# Tuning a minibinder against a DUF262 protein

The starting design is an 89-residue helical minibinder, and its target is a DUF262 domain-containing protein from the Terrabacteria group.

Target: MSEKRALTLNRFSNNITVSEFYENETLGKYNYDVKYQRRSDAWSIDKQAFLIDSIMKNYPIPPIFLHAKVDSETGKTVYDVIDGKQRLTSIIKFINDEIELPENFGDDEFGSEELNGLKFSEIDKSSVYKKNFWKYTISIEYVDTEDEEIVN

Starting design: MKIELTNEEQIPARVVFMNAAAAIKAGVEDADDQPLGDTSDEILDLAKEAAGLGEDATAKDVFNKVMSDPELSSLVLTDEEVELYKKYQ

Structure prediction before any mutation:
């Protein structure tokens, strides 16, 4: 019988806004190149748009899992993205006008037909949807592991 | 017999559980494991192993296993979370 190392699951949760996420992204705080299957078949455009649709309508999304570690050369804290790479990169792509809202965005009670198919920059700056997008809270779960297998 | 998970097994199981819970809350039928999640194949495989499931298992199977096995749920979830997610069984 192999004895497994039993540890208390060490996790901390926090909510950050899309605005805070984007600021951290521009500061280079996230490492997306951890143990991963590089998807040449990453999320389809439709799935990326569906995520943005969900954020704009304030629907919940699953938590992002990060492992905080100190960069040995700079001493700065960086975050390995354990889970949520496609979700985070979809947000970045939408901000950069690389994806559009779905053509059916206005088809439910939380959407607006005026936004159907629009890119981020095409949404009026006074739009409640644009304000809600920036203020949308992302659930972050910070995991603390002594073993590199999870991040490799 | 007690089931003891390591931190490396607890994390994948929790990742997959929380992604499946979100799909179940959204009322998504069993077409995709993670309609709003993007968990890697490596993490999914580790979660299935931690739950004692075969390679054909889905993320929903991981959710159901965690909820049905008190030893596993006590390692993966807080008591508050166990109560919260009982309504989705």
């Amino acid at each position: 019988m192999s004895e497994k190392r039993a540890l208390t699951l060490n996790r901390f949760s926090n909510n950050i806004t899309v605005s805070e996420f984007y600021e951290n992204e521009t500061l280079g705080k996230y490492n997306y190149d951890v143990k991963y299957q590089r998807r040449s078949d990453a999320w389809s455009i439709d799935k990326q748009a569906f995520l943005i649709d969900s954020i704009m309508k304030n629907y919940p999304i699953p938590p992002i899992f990060l492992h905080a570690k100190v960069d040995s050369e700079t001493g700065k804290t960086v975050y390995d993205v354990i889970d949520g790479k496609q979700r985070l990169t979809s947000i970045i792509k939408f901000i950069n006008d690389e994806i559009e809202l779905p053509e059916n965005f206005g088809d439910d009670e939380f959407g607006s037909e005026e936004l159907n198919g629009l890119k981020f920059s095409e949404i009026d700056k006074s739009s409640v949807y644009k304000k809600n997008f920036w203020k949308y809270t992302i659930s972050i779960e910070y995991v603390d592991t002594e073993d590199e297998e999870i991040v490799n | 017999m007690k089931i003891e998970l390591t931190n490396e097994e607890q994390i994948p199981a929790r990742v997959v559980f929380m992604n499946a819970a979100a799909a179940i809350k959204a009322g998504v039928e069993d077409a995709d494991d993670q309609p709003l999640g993007d968990t890697s194949d490596e993490i999914l495989d580790l979660a299935k192993e931690a739950a004692g499931l075969g390679e054909d298992a889905t993320a929903k199977d991981v959710f159901n296993k965690v909820m049905s096995d008190p030893e596993l749920s006590s390692l993966v979830l807080t008591d508050e979370e166990v109560e919260l997610y009982k309504k989705y069984q």

No binder here has been made or tested, and all structures and outcomes are computed.

The binder's first helix lies across target L9, F65, P62 and V143. In the following loop, binder L36 rests against target F50 and L51, while binder D38 hydrogen-bonds to the backbone of target G84 through R87. Each variant is compared with the reference, the best design so far. Residues belong to the binder unless marked as the target's.

## Helix 1 and its neighbors

The first variant combines E8Y, Q10R and V76L. E8 lies against target I150 and the like-charged D147, Q10 hydrogen-bonds to target L9's backbone, and V76 grazes target R11. The predicted result is a large impairment. No reliable binding arrangement emerges, and no single swap can be blamed.

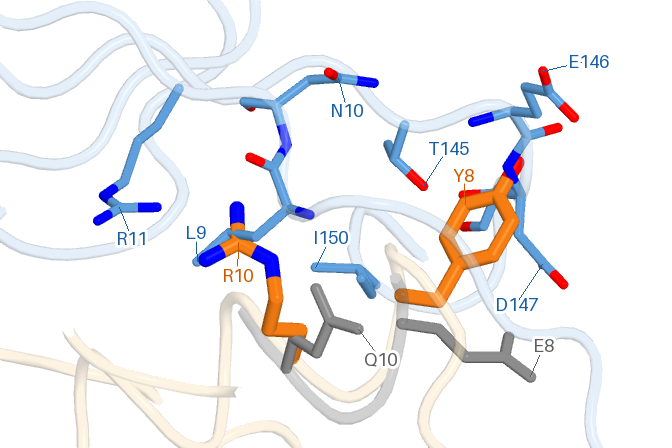
E8Y and Q10R laid onto the reference pose near target L9 and D147, with old side chains gray, new ones orange and target residues blue. Dashes in these pictures mark polar contacts in a single prediction; the text goes by what most predictions agree on, which may be fewer bonds.

N7Y replaces an asparagine that only brushes target T8–N10 and D144–E146. Honestly, this variant looks like a wash in the prediction. The tyrosine meets target A6, L7 and I150, but I43 loses target I82, which may offset the gain.

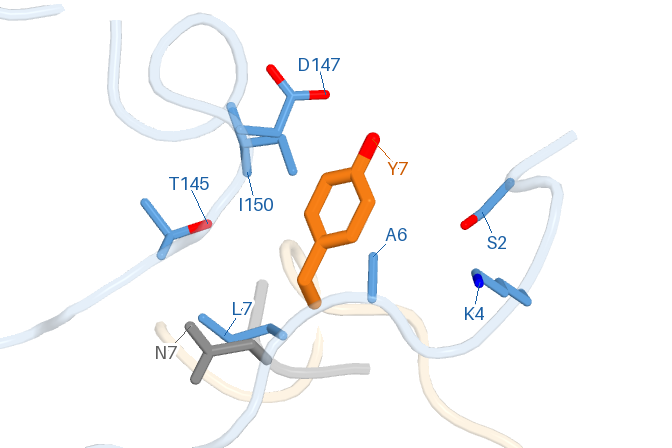
N7Y with target A6, L7 and I150.

Next come D41L, E42K and E81D. D41 has no lasting partner, E42 skims target K35, and E81 forms a salt bridge with target R11. Once these swaps are made, the binder is expected to bind much more loosely. Its placement becomes uncertain. A shorter reach toward target R11 or the loss of two negative charges could be responsible.

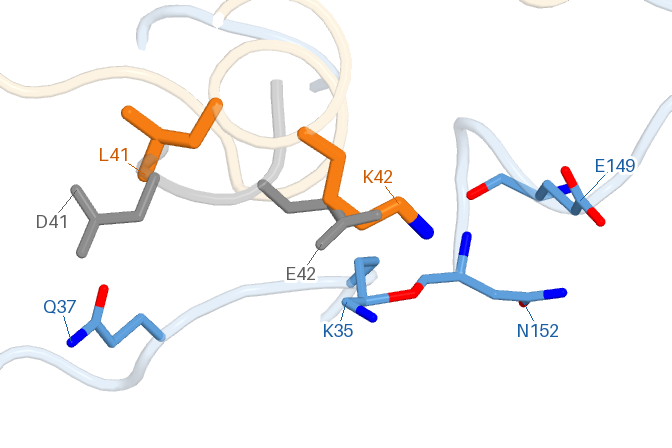
E42K and D41L laid onto the reference pose near target K35 and Q37.

R14K alters an arginine that lies against target R11 and F65 and pairs with target E141. The computed verdict is severe impairment, with no convincing pose. Lysine keeps the charge, so arginine's longer reach and flat, hydrogen-bonding tip probably matter.

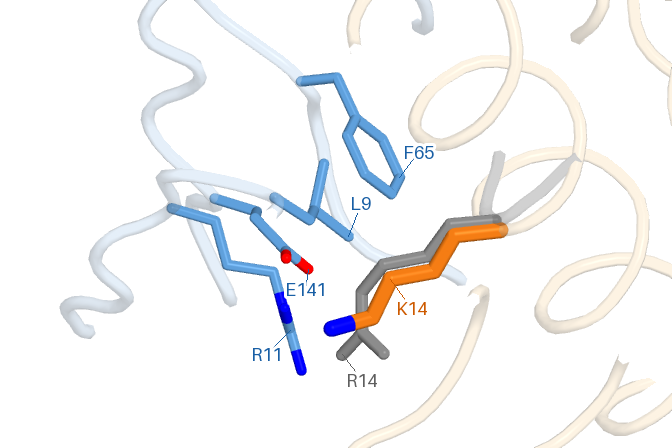
R14K laid onto the reference pose near target R11, F65 and E141.

I11S changes a side chain nestled against target V143 and T145. Carrying it, the binder is predicted to bind worse than the reference. It finds no dependable position, plausibly because small, polar serine cannot cover that greasy patch.

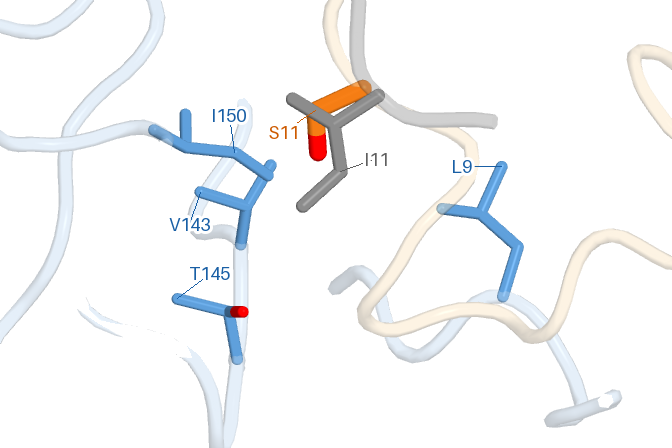
I11S laid onto the reference pose near target V143 and T145.

## The central loop and the flanking helices

E8I, N19F and D38E arrive together. E8 neighbors target D147 and I150, while N19 touches target P62 and hydrogen-bonds to target D83. D38 holds the target's G84–R87 backbone and pairs with target R87. The modelled effect is a major impairment, without a trustworthy pose. A longer acid may misfit that backbone cradle, or phenylalanine may forfeit a useful hydrogen bond, but the effects cannot be separated.

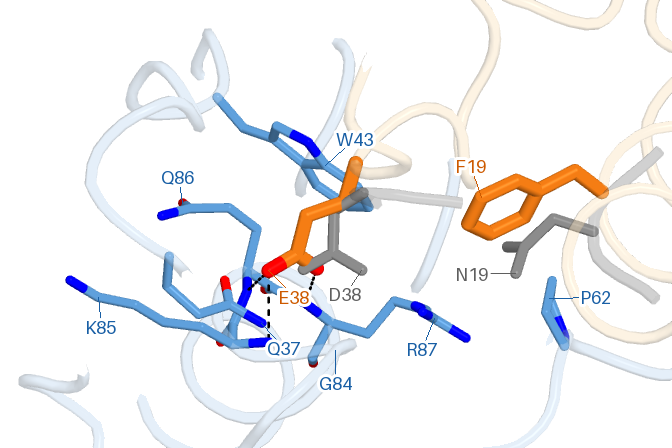
D38E and N19F near target P62 and G84–R87.

G37V adds a side chain where glycine lightly touches target W43, K47, P62 and R87. This one looks like a predicted improvement and becomes the reference. V37's backbone hydrogen-bonds to target K47, S40 meets target S40, and D45 pairs with target R39. Meanwhile D41 nears the like-charged target D41, and N19, D38 and T39 each lose a contact. Valine restricts backbone motion, so it may settle the loop into a better shape.

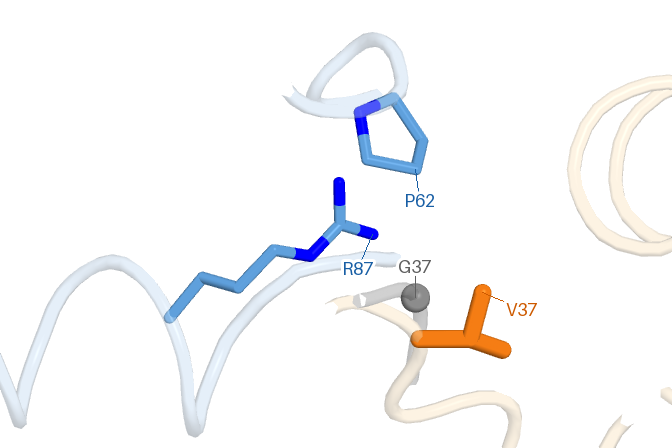
G37V with target P62 and R87.

T6Y, M18E and P35I replace residues now resting on target D147, F65 and F50, respectively. With these swaps in place, computed binding is far looser and no clear pose remains. Burying glutamate against target F65 is a plausible cost, as is losing proline's rigidity.

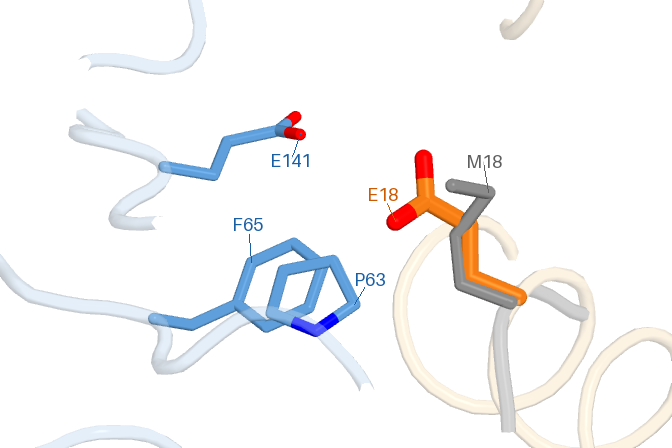
M18E laid onto the reference pose near target P63, F65 and E141.

Another variant introduces A22F, A26Q and D41E. A22 touches target P62, A26 has no regular partner, and D41 lies against target R39 and near target D41. The predicted verdict is improvement, and all three swaps enter the reference. F22 spreads over target P60, I61 and P62, and P35's backbone gains a hydrogen bond to target K47. Q26 and E41 only graze target P60 and R39, respectively. Aromatic rings suit proline surfaces, and easing repulsion at position 41 could also help, but neither effect is isolated.

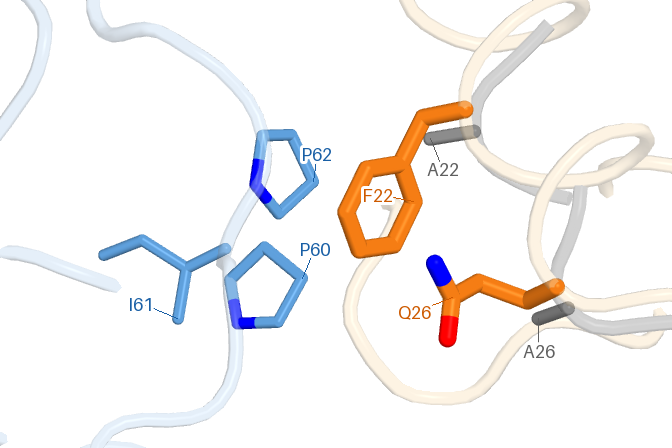
A22F and A26Q with target P60, I61 and P62.

L36T shortens a leucine seated among target F50, L51, I61 and P62. Carrying it, the binder is expected to bind about as well as the reference, which stays unchanged. Threonine keeps all those neighbors except target I61, suggesting that partial filling suffices.

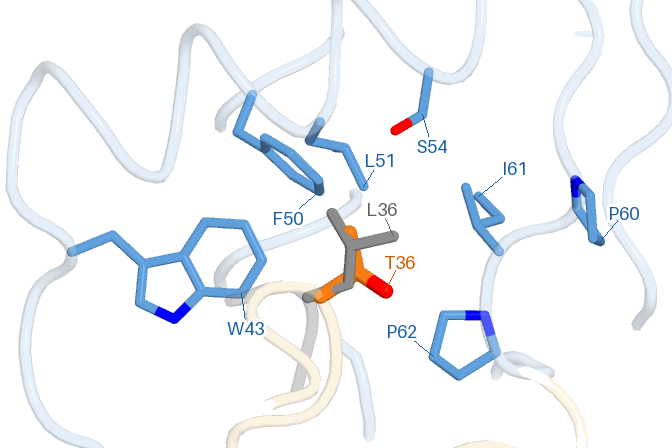
L36T with target F50, L51, I61 and P62.

## Around helix 4 and the start of helix 1

E4Q, D45Y and V76D are combined. E4 pairs with target R5, D45 now just brushes target R39, and V76's backbone hydrogen-bonds to target R11. The prediction is a large impairment. D76 forms a salt bridge with target R11, but Q4 and Y45 find no steady partners. The binder shifts, with Q10 losing target L9 and R14 no longer resting on target R11. The new bridge apparently cannot pay for those losses.

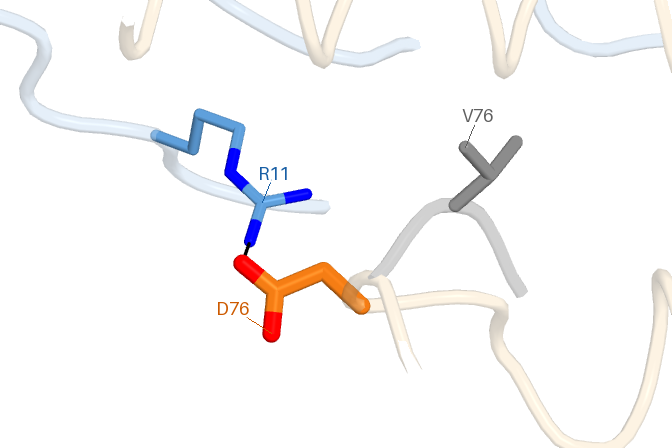
V76D beside target R11, with the old binder laid onto the new pose.

E8Y returns, this time with S74K and L75P. E8 now pairs with target K35, S74 skims target T8, and L75 shares a backbone hydrogen bond with target L9. Honestly, the modelled result is a wash, so the reference stands. Y8 trades the salt bridge for packing on target K35 and Y36. K74's backbone bonds to target T8, and P75 keeps the target L9 bond while touching target A6. Tyrosine at position 8 is therefore tolerable, at least in this setting.

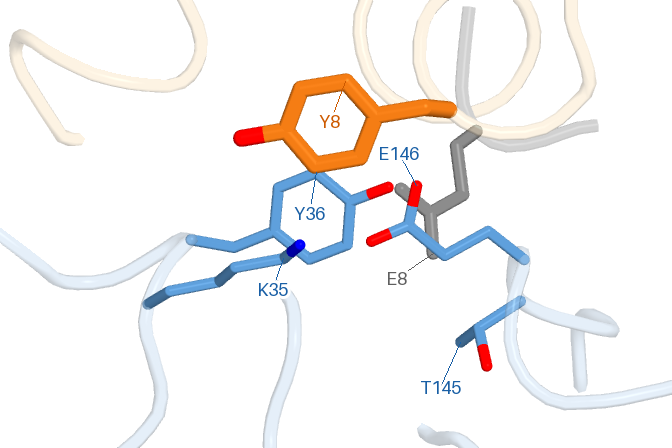
E8Y with target K35 and Y36.

N7V, V15I and E42K follow. N7 now touches target L9 and T145 and hydrogen-bonds with target D144, E146 and D147. V15 rests on target F65 and D83, and E42 touches target Y36 and pairs with target R39. With these swaps, predicted binding is much as before, and none is kept. V7 retains only target L9, I15 keeps both neighbors, and K42 barely reaches target R38. New contacts from I11 to target I150 and from T39 to target D83 may compensate.

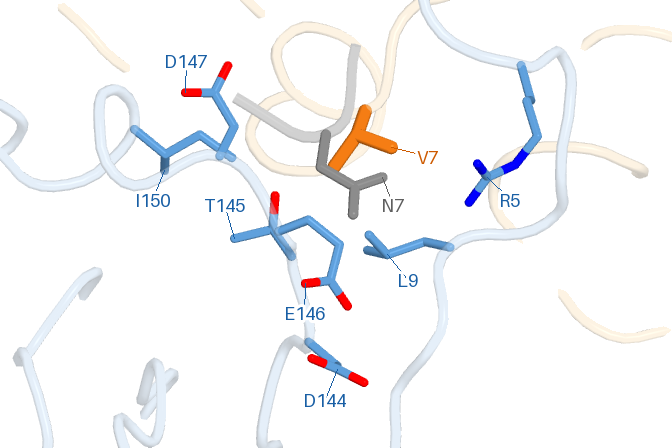
N7V with target L9 and D144–D147.

N7K replaces that same asparagine, with its hydrogen bonds to the target's D144–D147 stretch. The computed verdict is improvement, and this variant becomes the reference. K7 hydrogen-bonds to target A6's backbone and lies along target L7, T8, L9 and T145. Q10 gains target T8, and I11 gains target Y36. A long, flexible stem with a polar tip may fit here better than tyrosine or valine, and the acidic surroundings could favor its charge.

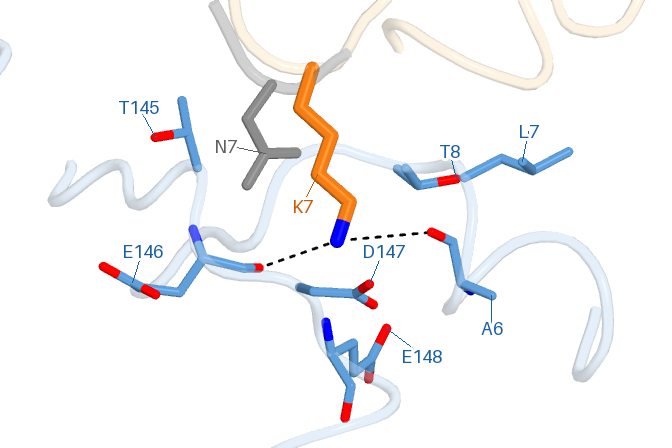
N7K with target A6, L7, T8 and T145.

L75V trims a leucine that now rests on target L7. Carrying it, the binder is predicted to bind worse than the reference, so leucine stays. V75 still touches target L7, and K7 gains a salt bridge with target D144. However, K7 loses target L7, I11 loses target Y36, and D38 no longer packs against target R87. Since proline was tolerated here in combination, size alone is an unconvincing explanation, and the cause remains unclear.

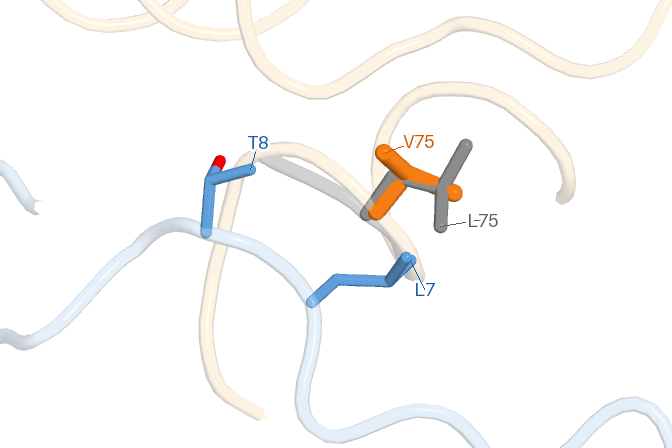
L75V with target L7 and T8.

## The interface as a whole

The best design carries N7K, A22F, A26Q, G37V and D41E. It is predicted to bind far better than the start, with a confidently modelled interface.

Final design: MKIELTKEEQIPARVVFMNAAFAIKQGVEDADDQPLVDTSEEILDLAKEAAGLGEDATAKDVFNKVMSDPELSSLVLTDEEVELYKKYQ

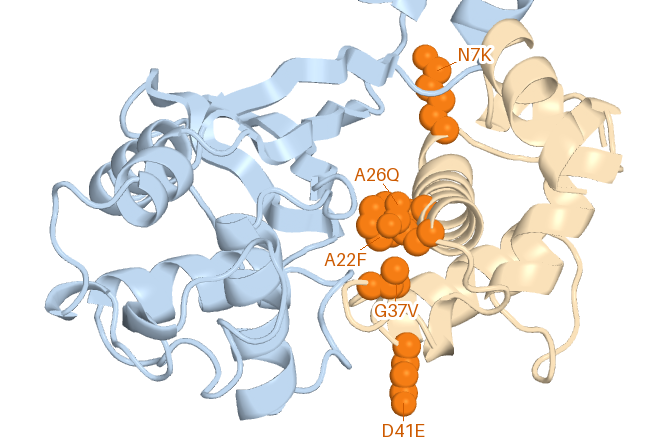
The final complex, with the target pale blue, the binder pale orange and side chains that differ from the start as orange spheres.

The predictions favor a first helix with lysine at 7 along target L7–L9, hydrophobic isoleucine at 11 against target V143, and arginine at 14 reaching target E141. The best design also covers target F65 with nonpolar V15 and M18, and target P60–P62 with aromatic F22.

In the loop, valine is favored over glycine at 37, position 36 accepts leucine or threonine, and D38 stays cradled by the target's K85–R87 backbone. Acids at 41, 42 and 45 face target R39, although lysine at 42 is tolerated in one combination.

The clearest swaps to avoid are lysine at 14, serine at 11 and valine at 75. A charge at 18, a bulky ring at 19 and a longer acid at 38 are also suspect, though each fares poorly only as part of a group.